User: Which surface of the target does this binder cover? The target is a DUF3471 domain-containing protein from Alphaproteobacteria, and the binder is an 88-residue minibinder.

Target: MAASAVSPAVADARWLACRFTDHKATARNFHMVFDDIRNTAALFEAGSLVQGTGTSITFQSLRTRFPTFTVTYNRNDGALAITGVEGTYGGTFNGECRRSPPPPGAPAG

Starting binder: MSAKEKVLEKLEKVLELLKEYAEEDADDPDKLENYDDLIEEAEDLIRMVKHASDEKASEAVSSMKKAAKKWAKDNEDLISEIFSILDS

This is the structural model for those sequences.
């Protein structure tokens, strides 16, 4: 019987390297991965994936909620909007994401 | 031919065009990075159109145009060729 070890970072998954500047002018960097067919998105943090909730992926955008913040990403031009950052009282922070190889320690496709 | 099938045909032509440009500029890593972004966008849009209704498939054309303006901005010939295919 064949083993069914399936990695969520298979060929259809897209990795992103994202950055924004927070309210203290600190550069914040993170990676995320999404799959537009399965409608999933995950934050790569401390060597593991944290699944987003309320994920919505369209031809133009990805929106998902992580425990640390909510992401809105424009798939066409790379624009990033971050909301819900702890201690910011509803501020929106703009940044960008670029397509990226999987970061070190990420599940391989 | 349905609206979805027409959009897929156009996107496949854009994808072939992008691969040709990438081959011609294979010795220019900055251009190749932008072509890779456009190729991946076209591939993603094709995949999504295949799973979309006819009514939503036209959104992929707008998305492809926006990506071309962003990632091919220094290549006016490429932008014009992409738009010509998409507007055909």

Reply: It covers a patch of strands and loops. The target's strands present R14 and R99, while its loops present hydrophobic I37 and F59 and polar D36, R75, N76 and D77. Binder helices 2 and 3 lie across them. All structures and binding effects here are computed, not measured.

User: Will the target be bound less tightly after E33W+K56I?

Reply: Yes, far less tightly, by prediction. Binder E33 forms a salt bridge with target R98, while binder K56 only grazes target F59. The variant cannot be placed reliably on the target. Losing the bridge may matter, but neither replacement is tested alone.

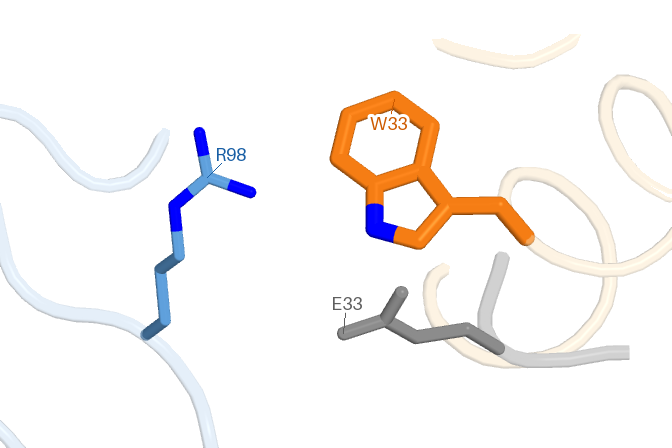
Binder E33W is shown near target R98, with the old side chain gray, the new one orange and the target blue. Each close-up shows one of several predicted models, with close polar atoms joined by dashes; the text counts only contacts that most of the models share.

User: Is E40L an improvement or a regression over the incumbent, the best design so far?

Reply: Neither; predicted binding is on par. In helix 2, leucine gives up glutamate's salt bridge to target R99 but still rests against it, so that charge pair seems dispensable. The starting design stays.

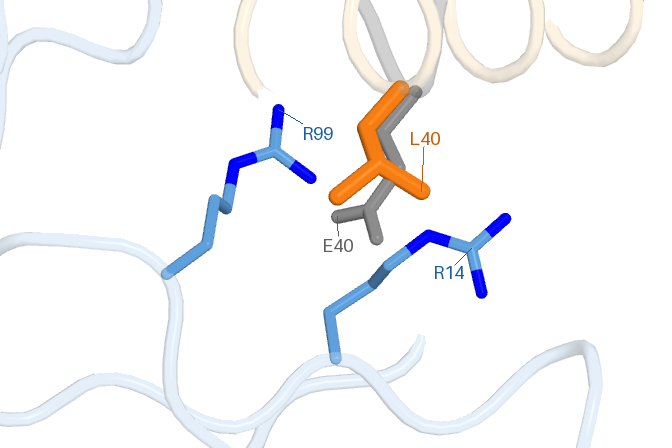
Binder E40L is shown with target R14 and R99.

User: What would you expect V49T to do to binding strength?

Reply: Probably strengthen it, so it is carried forward. Valine in helix 2 packs against target F59, which the similarly sized but polar threonine hardly reaches. Elsewhere, binder S63 gains a hydrogen bond to target N76, and binder R47 nears the like-charged target R75. The new bond may help, but the local contact doesn't explain the gain.

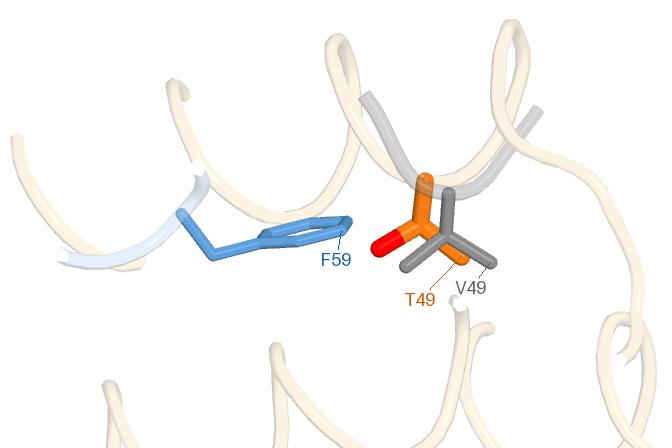
Binder V49T appears beside target F59.

User: Relative to the incumbent, is A60L a tighter or a looser binder?

Reply: Much looser, as modelled. The helix 3 alanine sits against target F59, and with leucine no dependable binding arrangement emerges. There is probably too little room for a larger side chain.

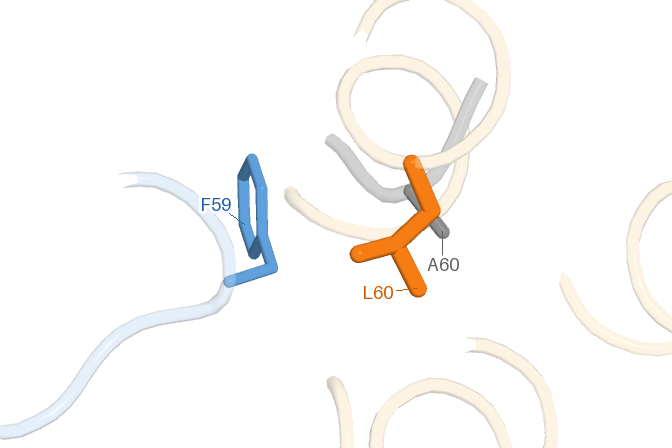
Binder A60L appears beside target F59.

User: Pick the word for binding with H51L: stronger or weaker?

Reply: Weaker, by a large predicted margin. The helix 2 histidine lies against target I37, while the leucine design has no convincing fit. Although I37 is hydrophobic, histidine's flat shape or polarity may suit this spot better.

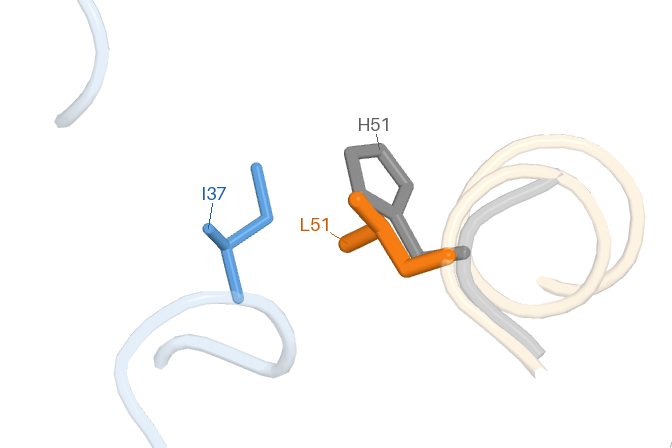
Binder H51L is drawn with target I37.

User: Will the target be held less tightly after E40L+W71R?

Reply: No, more tightly in the prediction, and both replacements enter the incumbent. Binder L40 again touches target R99 without a salt bridge. In helix 3, W71 contacts target R98 and hydrogen-bonds to the backbone of target N76. Arginine bonds to the backbones of both target R75 and N76 and lies against target D77.

Its several hydrogen-bond donors and positive charge plausibly suit this loop. E40L's earlier neutrality points toward W71R, though that comparison lacks V49T.

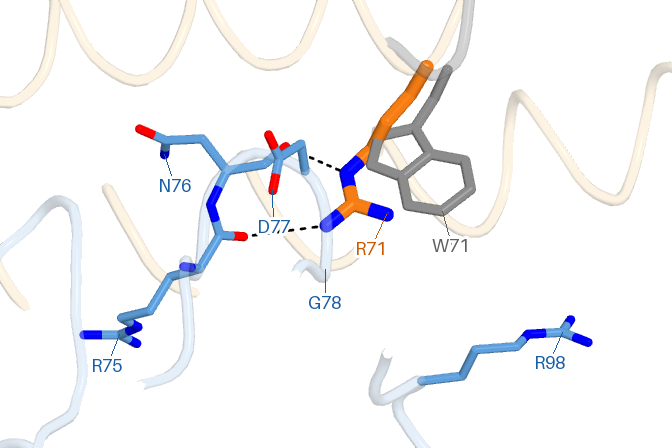
Binder W71R is shown among target R75, N76, D77, G78 and R98.

User: For binding, is H51R+S58L an improvement or a regression?

Reply: A large predicted regression. Arginine keeps histidine's contact with target I37, and binder position 58, in helix 3, has no lasting target contact either way. Binder R47 loses its salt bridge to target D12. A new positive charge one helical turn away might disturb R47, but the two replacements cannot be separated.

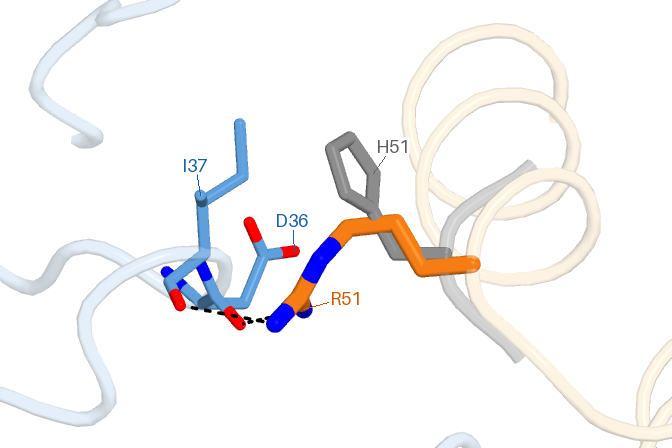
Binder H51R is drawn with target D36 and I37.

User: What should S63P do to binding, if anything?

Reply: Probably weaken it greatly. In the incumbent, this helix 3 serine hydrogen-bonds to target Q60 and the backbone of target F59. Proline merely touches F59. Binder E41 also loses its bond to target N76, and binder R71 loses both bonds to the target backbone. Proline cannot donate hydrogen bonds and may distort the helix.

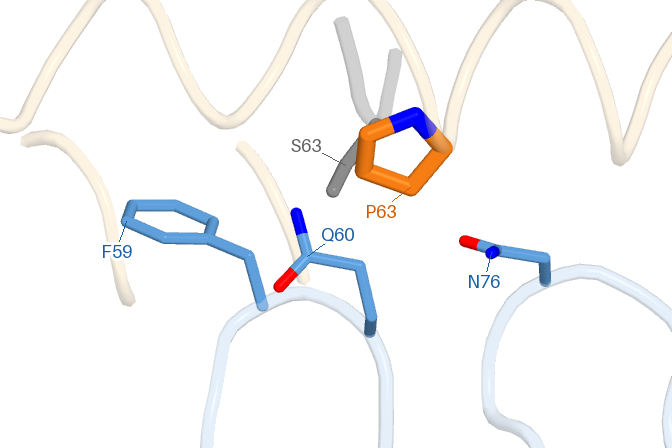
Binder S63P is shown with target F59, Q60 and N76.

User: Is S63F tighter or looser than the incumbent?

Reply: Far looser, by prediction. Phenylalanine removes the same hydroxyl and adds a bulky ring, leaving no trustworthy model of the complex. Both results suggest that this site suits a small hydrogen-bonding side chain.

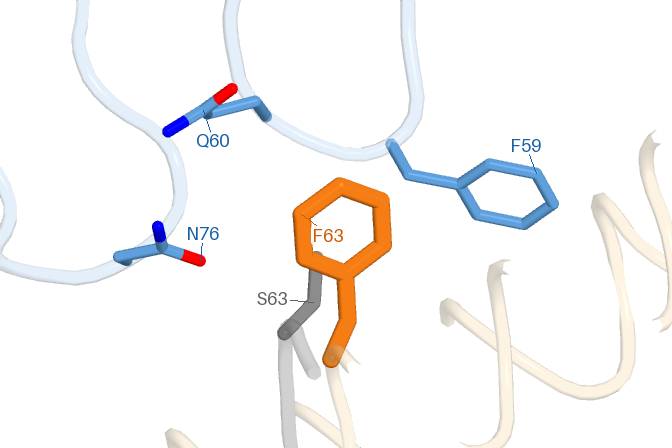
Binder S63F is shown with target F59, Q60 and N76.

User: Stronger or weaker for L40D+R47I+S63N?

Reply: Much weaker is the expectation. In the incumbent, binder L40 touches target R99, binder R47 forms salt bridges with target D12, D35 and D36, and binder S63 makes its two hydrogen bonds. The variant's placement is too uncertain to read new contacts. Removing the acidic cluster's partner is a plausible cause, but any of the three could contribute.

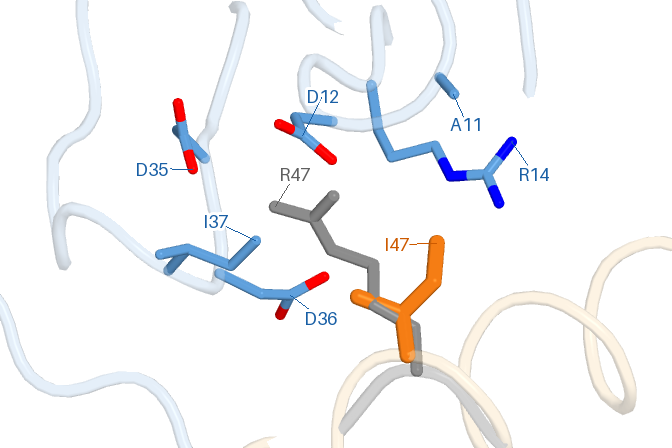
Binder R47I appears among target A11, D12, R14, D35, D36 and I37.

User: Will the target be bound less tightly after D37A?

Reply: No, more tightly, as computed, and the replacement is kept. Binder D37, in helix 2, pairs with target R98 in the starting design, but by now has no stable target contact, and neither does alanine. The contacts don't explain the gain, though alanine's preference for helices might.

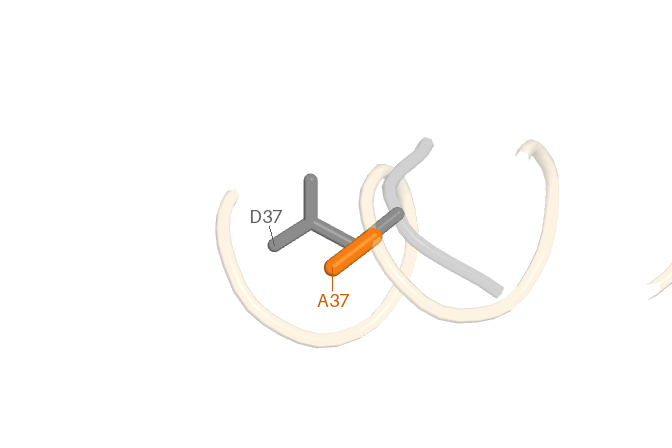
Binder D37A is shown with no target residue close enough to draw.

User: Is L45N+K66S+K70A an improvement or a regression?

Reply: A predicted improvement, making this the incumbent. In helix 2, asparagine only brushes target F59, where leucine packs against it. In helix 3, serine and alanine preserve the lysines' contacts with target N76 and D77, respectively. Binder E41 loses its hydrogen bond to target N76, binder A52 leaves target F59, and binder D44 approaches the like-charged target D36.

These shifts offer no clear reason for a gain. Shorter side chains may fit the loop more easily, but no single replacement can be credited.

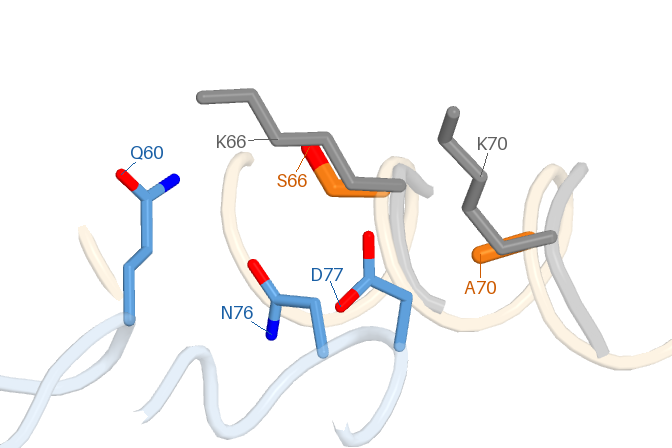
Binder K66S+K70A is drawn with target Q60, N76 and D77.

User: What would you expect E59D to do to binding?

Reply: Probably nothing, so the incumbent stays. Both acids at this helix 3 position lean on target F59, suggesting that the contact tolerates a side chain one carbon shorter.

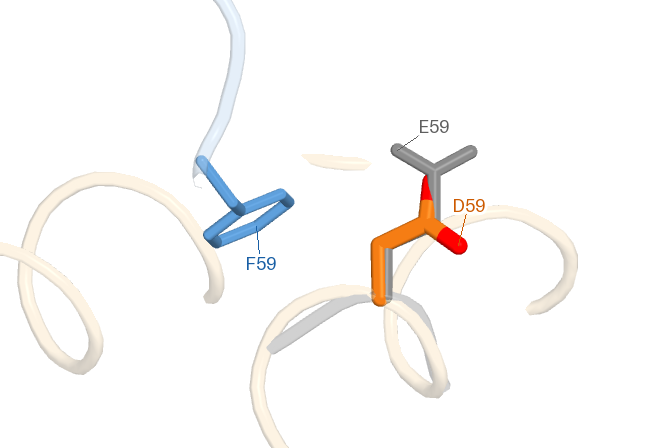
Binder E59D appears beside target F59.

User: Does L40Y+E41T+S66T give a tighter or a looser binder?

Reply: A much looser one, as modelled. Tyrosine keeps leucine's contact with target R99, adds packing with target R14 and L16, and makes hydrogen bonds involving target R14 and W15. Binder position 41 remains marginal, and binder T66 still meets target N76. Binder D36 and E43 even gain salt bridges.

However, binder D44 loses its bridge to target R99, and binder R71 loses both bonds to the target backbone. The added contacts apparently fail to make up for these.

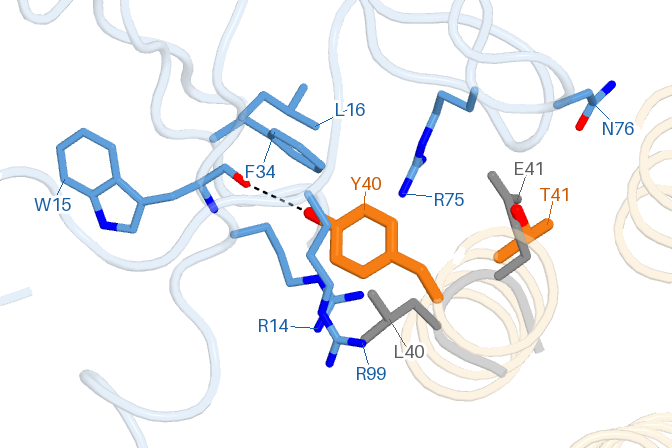
Binder L40Y+E41T is shown among target R14, W15, L16, F34, R75, N76 and R99.

User: Which word fits binding with R47M: stronger or weaker?

Reply: Weaker, by prediction. The helix 2 arginine packs against target R14 and I37 and forms salt bridges with target D35 and D36. Methionine retains only the I37 contact. The bridges seem worth more than relief from the like charge of target R14.

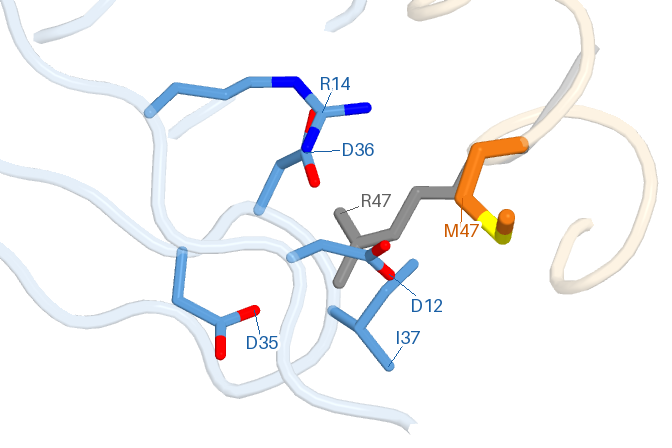
Binder R47M is drawn with target D12, R14, D35, D36 and I37.

User: Will the target be held less tightly after R47K+M48L?

Reply: Yes, predicted binding is far weaker. Lysine stays near the positive target R14 but loses arginine's salt bridges and packing. Next to it, leucine keeps methionine's contacts with target D36 and F59 but misses target T58. Charge and hydrophobicity alone appear insufficient without the reach and shape, though each replacement's share is unknown.

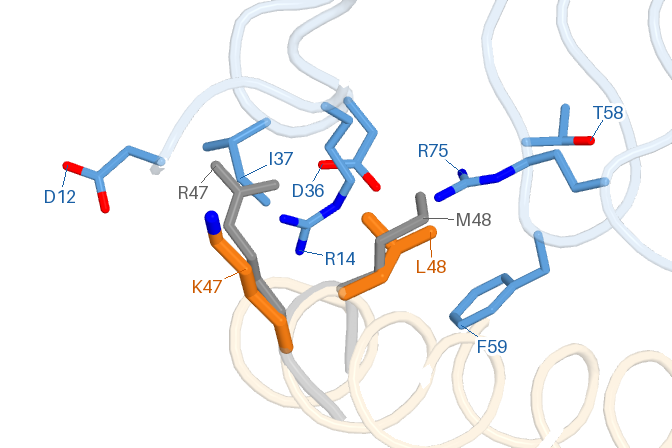
Binder R47K+M48L appears among target D12, R14, D36, I37, T58, F59 and R75.

User: Which design is best overall?

Reply: The one carrying D37A+E40L+L45N+V49T+K66S+K70A+W71R. It is predicted to bind far better than the start, with a confidently modelled interface.

Final binder: MSAKEKVLEKLEKVLELLKEYAEEDADDPDKLENYDALILEAEDNIRMTKHASDEKASEAVSSMKSAAKARAKDNEDLISEIFSILDS

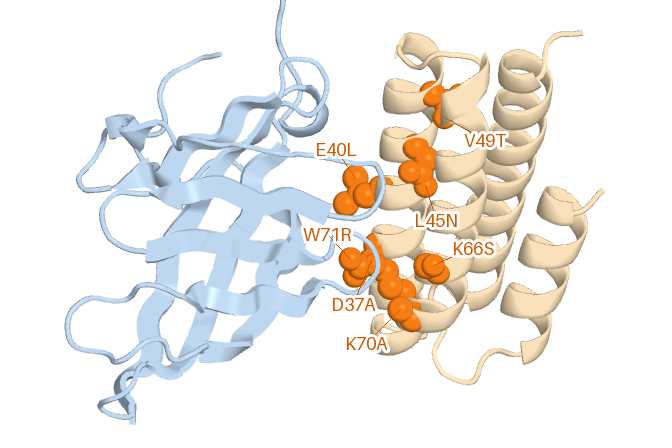
The final complex shows the target in pale blue and the binder in pale orange, with side chains that differ from the start as orange spheres.

User: What does this target want from a binder?

Reply: On helix 2, the predictions favor arginine at 47 for target D35 and D36, and histidine at 51 against target I37. Binder D44 bridges target R14, R75 and R99, and binder M48 spans target D36, T58 and F59, though D44 is never replaced and M48 never alone. Leucine suffices at binder position 40, and alanine at 37 and threonine at 49 are favored despite little or no contact.

On helix 3, they favor small residues facing target F59 and N76, namely alanine at 60 and serine at 63. Short side chains at 66 and 70, and arginine at 71 reaching the target backbone, are favored as parts of combined replacements.

They disfavor bulk at binder positions 60 and 63, proline at 63, leucine at 51, loss of the arginine at 47, and new contacts that come at the expense of those made by binder D44 and R71.